# A nanobody against a putative quinol monooxygenase

Our target was a putative quinol monooxygenase from Actinomycetes.

Target sequence: MASISPAQPGKVIRFTAKPGRGDELFALCADASARSSAVDRSIISRSEDDPDTMWAMEWFISDEALAAQDADPSWDAVHEEIGALVTDYESVNVRAVYSHL

Starting nanobody: QLQLVESGGGLVQAGGSLRLSCTASGFTNWMGWFRQGPGKEREFVASIRRNGGSINYADSVKGRFTISRDNAKNTLYLQMNSLKSEDTAVYYCAAEITGNSGPMTSESDYKYWGKGTRVTVSS

Every structure and every rise or fall in binding described here was computed, and none was checked by measurement.

## The target's helix and neighbouring strand

Let's begin with I97Y and Y112F in the nanobody, numbered sequentially along its chain. Computed binding went down sharply. In the starting design, our first template, I97 lay against H79 and E80 on a target helix, and Y112 hydrogen-bonded to that same E80. The variant had no reliable bound pose, so we can only infer that a bulky ring at 97, a missing hydroxyl at 112, or both spoiled the fit.

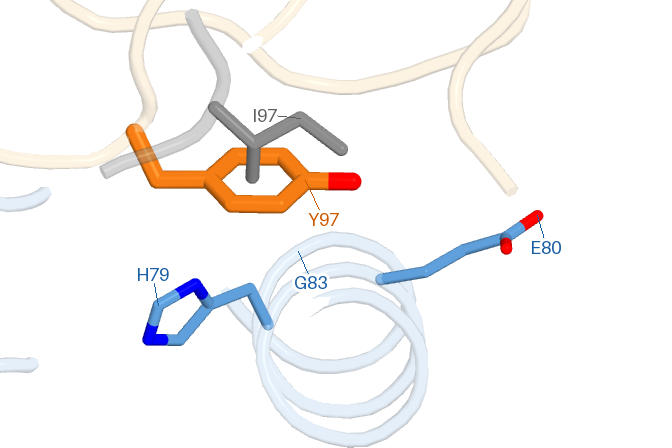
I97Y beside target H79, E80 and G83, with the old side chain gray, the new one orange and target residues blue. In every panel, a dashed line is a polar contact in that particular model; the text goes by what most predictions agree on, which may be fewer bonds.

The next variant, N29D with G102S, was predicted to bind more tightly. Aspartate rested on Y89 of a target strand, as asparagine had, while the new serine brushed target N93, where glycine had made no steady contact. These small changes did not reveal which substitution helped, and both entered the template.

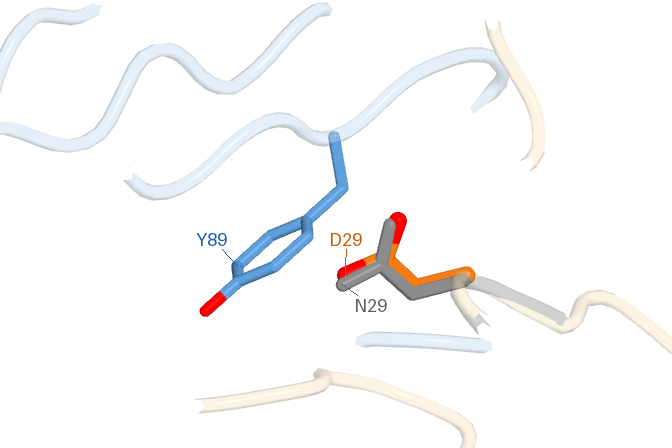
N29D beside target Y89.

Y110F alone raised computed binding and was also kept. Neither ring touched the target steadily, but elsewhere the binder's N100 settled against target N93, S102 hydrogen-bonded to it, and the binder's S101 formed a backbone-to-backbone hydrogen bond with target S91. Removing the hydroxyl may have acted indirectly, by changing how the nanobody's long third loop sat.

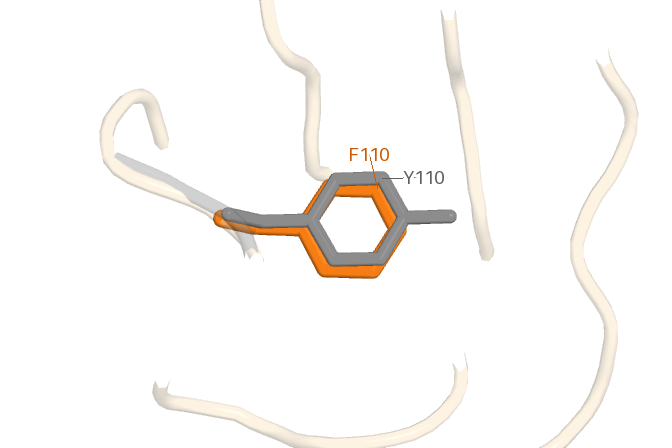
Y110F, with no target residue near enough to be drawn.

Within that loop, N100G lowered computed binding. Asparagine had both hydrogen-bonded to and leaned on target N93, whereas glycine only grazed target S91 and N93. The likely cost was the loss of a polar side chain to pair with the target's amide, perhaps along with a floppier backbone. The template kept N100.

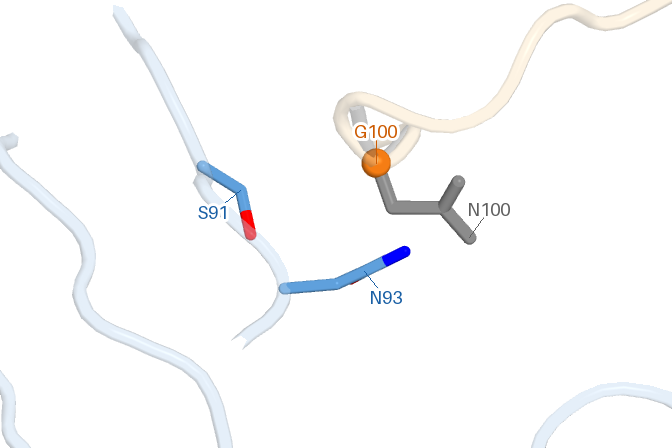
N100G beside target S91 and N93.

What about N51Y together with I97E? This variant was predicted to bind far more weakly and was set aside. N51 had only skimmed target E90. In a different pose, the tyrosine lay against target E80, G83 and Y89, hydrogen-bonding to E80 and, through its backbone, to Y89. Meanwhile, binder position 97 lost its hold on the helix, plausibly because glutamate was repelled by target E80. Notice that one residue can gain contacts while the whole design suffers.

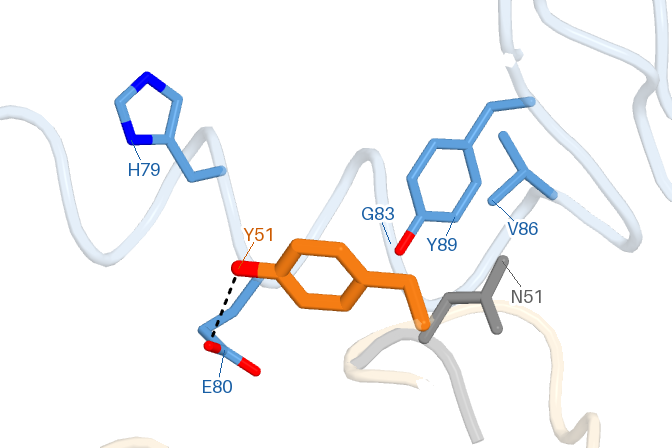
N51Y near target H79, E80, G83, V86 and Y89, with the old binder laid onto the new pose.

Pairing D29I with I97K sent computed binding steeply down, so the template stood. D29 had rested on target Y89 and I97 on the target helix, but the variant could not be placed with confidence. You might expect lysine to suit target E80, yet any such attraction was insufficient in this pair.

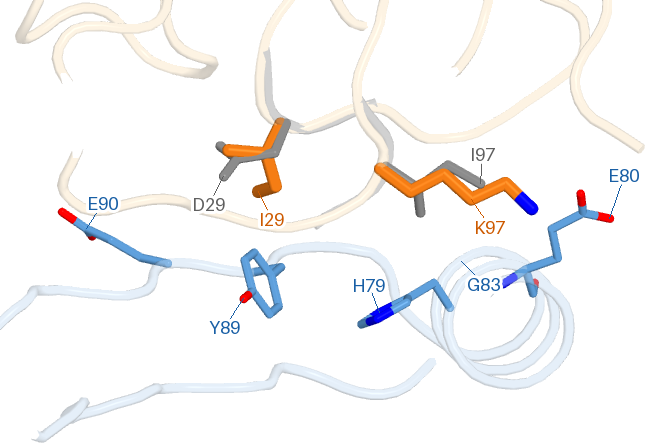
I97K and D29I near target H79, E80 and Y89, with the variant laid onto the template's pose.

## The binder's loops along the strand, from Y89 to N93

With T98V and S102T, computed binding stayed about level, and neither was adopted. Valine gave up threonine's hydrogen bond to target H79 and nestled against target H79, I82 and Y89. T102 only brushed target N93, to which serine had bonded. The binder's R49 gained a hydrogen bond to target S91, but its G99 and S101 lost backbone bonds to the strand, and its N100 no longer leaned on N93. Added nonpolar contact may have offset those losses.

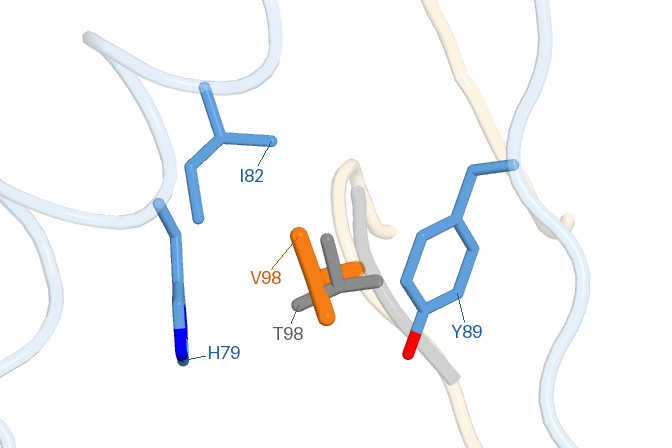
T98V among target H79, I82 and Y89.

G99L with S101G was predicted to bind much more weakly, gave no dependable pose and was dropped. In the template, G99's backbone hydrogen-bonded to target Y89, and S101 bonded to the backbones of target S91 and N93. Such a close approach may leave no room for leucine, while glycine at 101 would remove a hydroxyl and could loosen the loop.

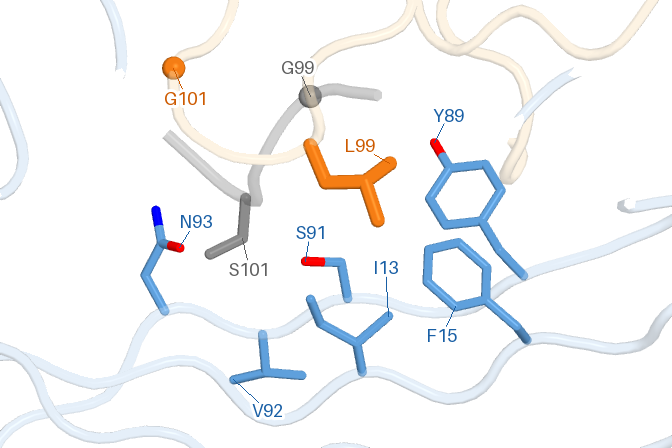
G99L and S101G near target F15, Y89, S91, V92 and N93.

Computed binding went down with R49Q and S101T, which were not retained. The shorter glutamine hardly reached target S91, whose backbone arginine had hydrogen-bonded. Threonine lost serine's bonds to the strand and merely grazed target D70 and N93, and the binder's N100 and S102 also lost contacts with N93. Reduced reach at 49 or branching at 101 could each have been responsible.

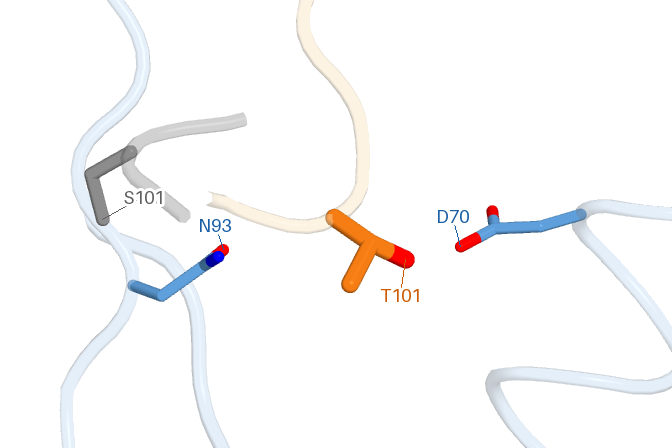
S101T near target D70 and N93, with the old binder laid onto the new pose.

D29S, on its own, was predicted to bind more weakly. Serine scarcely met the ring of target Y89, on which aspartate had rested. The binder's G99 lost its backbone bond to that tyrosine, and its T98 went from hydrogen-bonding target H79 to simply touching it. Gains elsewhere, including a salt bridge from binder R49 to target E90, evidently did not compensate. D29 stayed, and it may have helped seat the neighbouring loop.

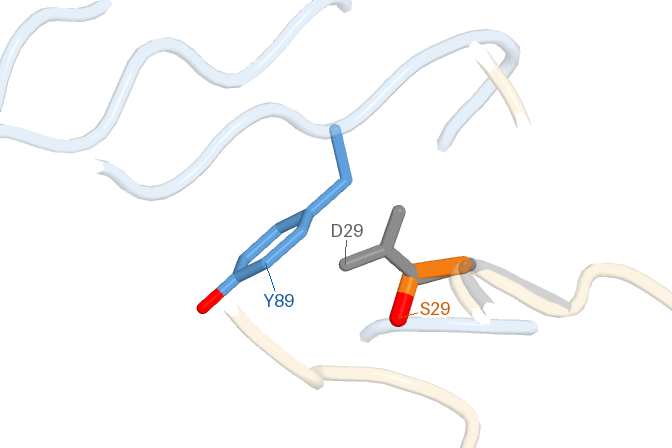
D29S beside target Y89.

Then came D29V with N100T, and computed binding fell a long way. The template's D29 had met target Y89 and its N100 target N93, but no trustworthy pose showed what replaced those contacts. Both new side chains branch close to the backbone, which might have strained their loops. Neither was kept.

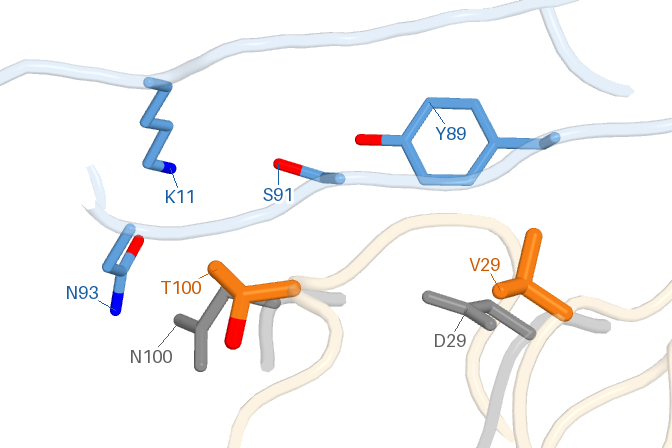
N100T and D29V near target K11, Y89, S91 and N93.

The variant carrying N51D and N100V was predicted to bind far more weakly. It had no convincing pose and was discarded. N51 had sat lightly against target E90, so aspartate may have brought like charges together. Valine, for its part, could not supply the side-chain hydrogen bond that N100 had made to target N93.

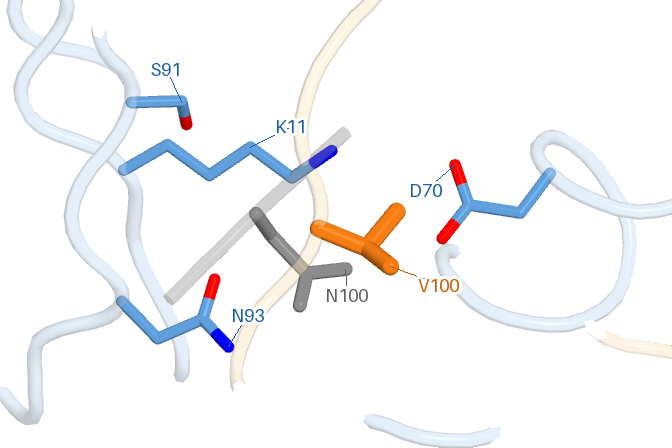
N100V near target K11, D70, S91 and N93, with the variant laid onto the template's pose.

For I97R with G99V, computed binding dropped heavily, leaving the template unchanged. The pose was too uncertain to read. Arginine put a long, charged chain where isoleucine had met target H79 and E80, and valine may have crowded the spot where glycine's backbone bonded to target Y89.

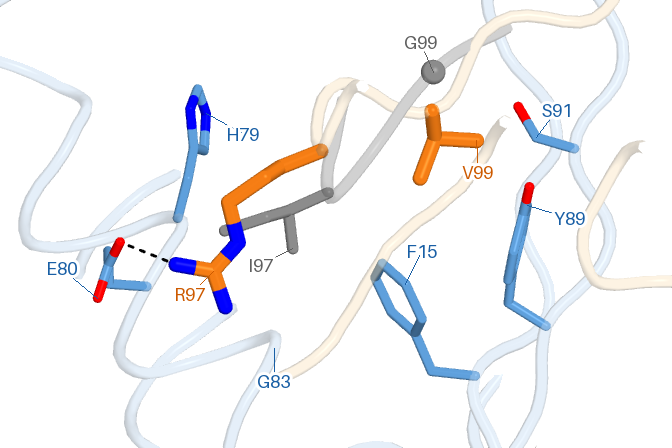
I97R and G99V near target F15, H79, E80, G83, Y89 and S91.

## Where helix meets strand, and the surrounding rim

T98L with N100S was predicted to bind more tightly and became the template. Leucine traded threonine's hydrogen bond to target H79 for a fit against target H79, I82 and Y89. Serine preserved a hydrogen bond to target N93, and the binder's S101 gained one there while losing its backbone bond to target S91. Valine at 98 had touched the same residues without a net gain. Leucine may have filled the space better, but the accompanying substitutions differed, so we cannot credit it alone.

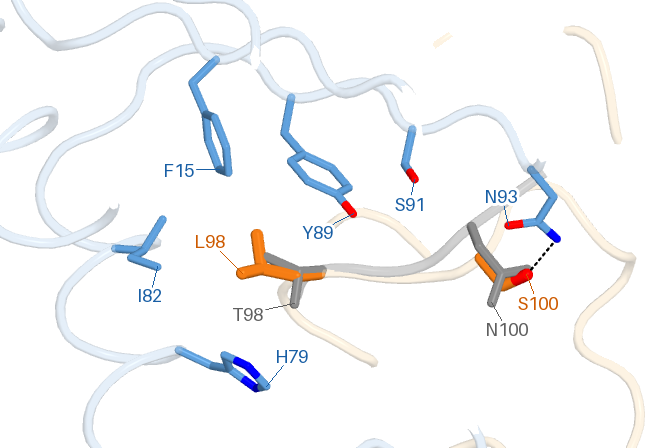
T98L and N100S near target H79, I82, Y89, S91 and N93.

F27M and Y112T left computed binding essentially unchanged and were not carried forward. Phenylalanine had spanned target V86, T87, D88 and Y89, while methionine reached only V86 and Y89. Threonine lost tyrosine's hydrogen bond to target E80, and the binder's S100 and S101 also shed contacts. New contacts from binder R49, R50 and N51 to target S91, T87 and E90, respectively, may have made up the difference.

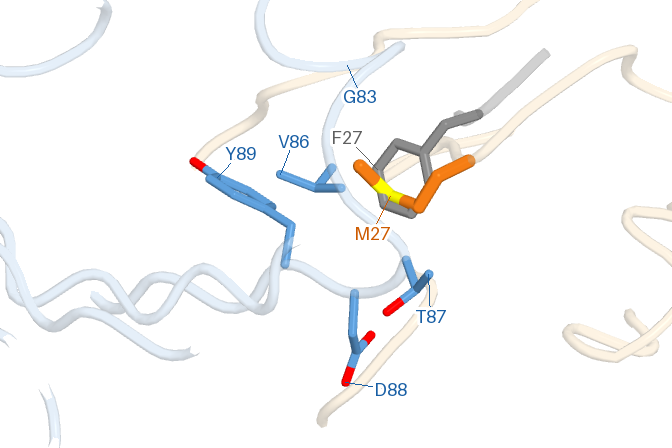
F27M beside target G83, V86, T87, D88 and Y89.

When R50K was combined with I97V, computed binding went down, and the template was retained. Lysine formed a salt bridge with target D88, which arginine had only brushed. Valine, however, lost isoleucine's contact with target E80 and just skimmed H79 and G83. The binder's Y112 also let go of E80, and its K111 lost a bond to the backbone of target D70. Despite new contacts from binder L2 and N51, a looser hold on the helix seemed to dominate.

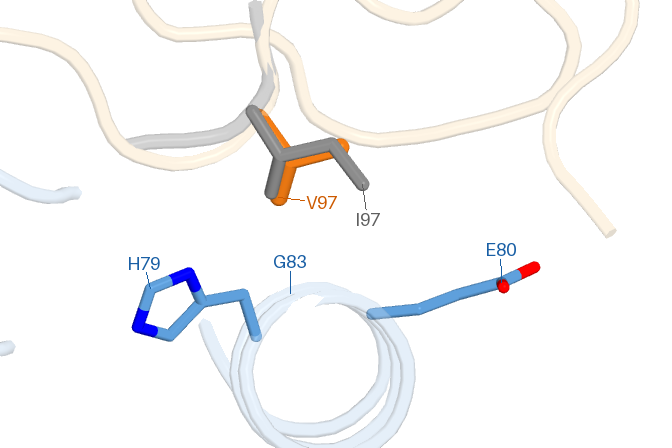
I97V beside target H79, E80 and G83.

D29N with S106D was predicted to bind more weakly and was passed over. Binder position 106 had no steady target contact either way. Asparagine at 29 still rested on target Y89, but the binder's G99 lost its backbone bond there, even as its N51 and I97 gained contacts. That echoed D29S and suggested a preference for aspartate, although S106D could have contributed.

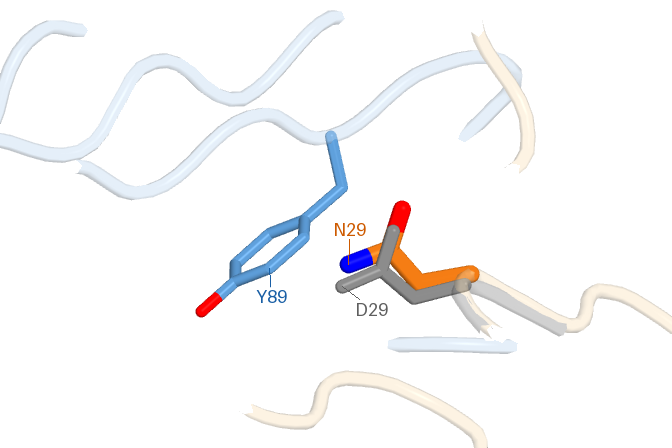
D29N beside target Y89.

With F27Y and G99H, computed binding plunged. No credible pose emerged, and neither was kept. F27 had covered target V86 through Y89, where an added hydroxyl might have been awkward to bury. Histidine, like leucine and valine before it, may have blocked the close approach of the backbone at 99 to target Y89.

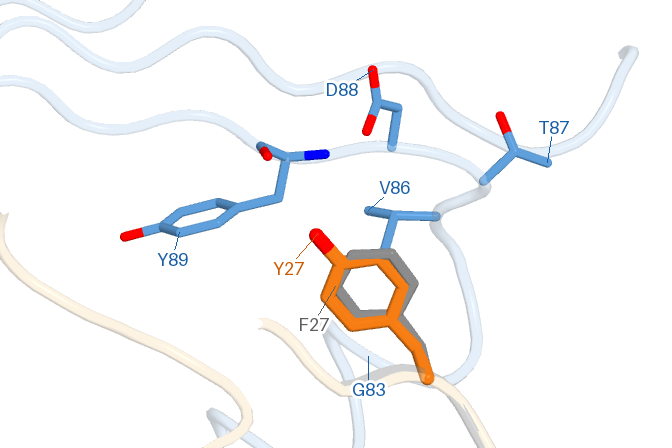
F27Y near target G83, V86, T87, D88 and Y89, with the variant laid onto the template's pose.

E96I together with S100N raised computed binding, and both joined the template. The restored asparagine kept serine's hydrogen bond to target N93 and also lay against it. The binder's I97 regained contact with target H79, and its S101 recovered the backbone bond to target S91 while giving up a bond to N93. Binder position 96 had no steady target contact before or after, so any contribution from it was presumably indirect.

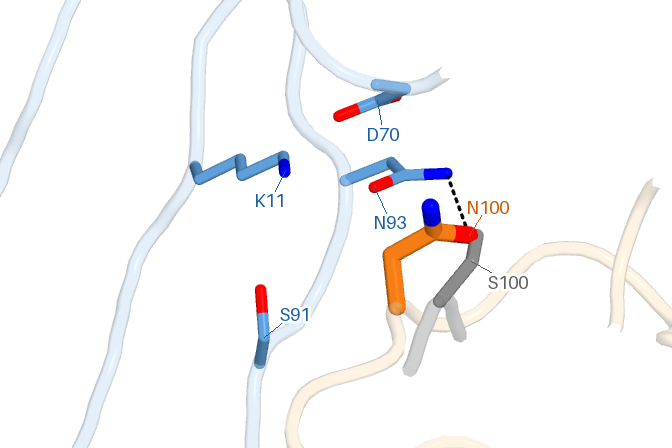
S100N near target K11, D70, S91 and N93.

## The whole interface

That variant was the best of the series, predicted to bind far more tightly than the start through a confidently modelled interface. It carried N29D, E96I, T98L, G102S and Y110F.

Final nanobody: QLQLVESGGGLVQAGGSLRLSCTASGFTDWMGWFRQGPGKEREFVASIRRNGGSINYADSVKGRFTISRDNAKNTLYLQMNSLKSEDTAVYYCAAIILGNSSPMTSESDFKYWGKGTRVTVSS

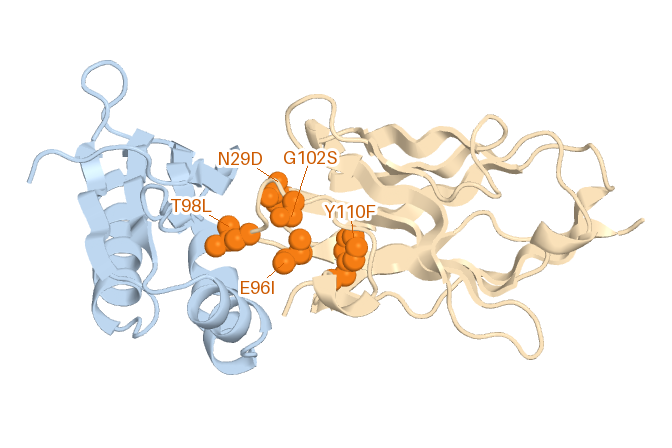
The final complex, with the target pale blue, the binder pale orange and side chains that differ from the start as orange spheres.

So what did this target want from a binder? At its helix, the predictions favored aliphatic side chains: I97 against target H79 and E80, and L98 among target H79, I82 and Y89. Polar partners flanked them, with binder Y112 hydrogen-bonded to target E80 and binder K111 salt-bridged to target D76.

Around target Y89, they favored aspartate at binder position 29, a large nonpolar residue such as phenylalanine at 27, and glycine at 99 for a backbone hydrogen bond. Along the rest of the strand they favored polar residues, with the binder's R49, R50 and N51 facing target D88 to S91, and its small N100, S101 and S102 bonding around target N93. Phenylalanine at 110 helped without steady contact of its own.

The predictions argued against shrinking binder position 29 to serine or 100 to glycine. They also went against every variant that replaced I97, G99 or S101, or put a beta-branched residue at 29 or 100, though each of those carried a second substitution that may have shared the blame.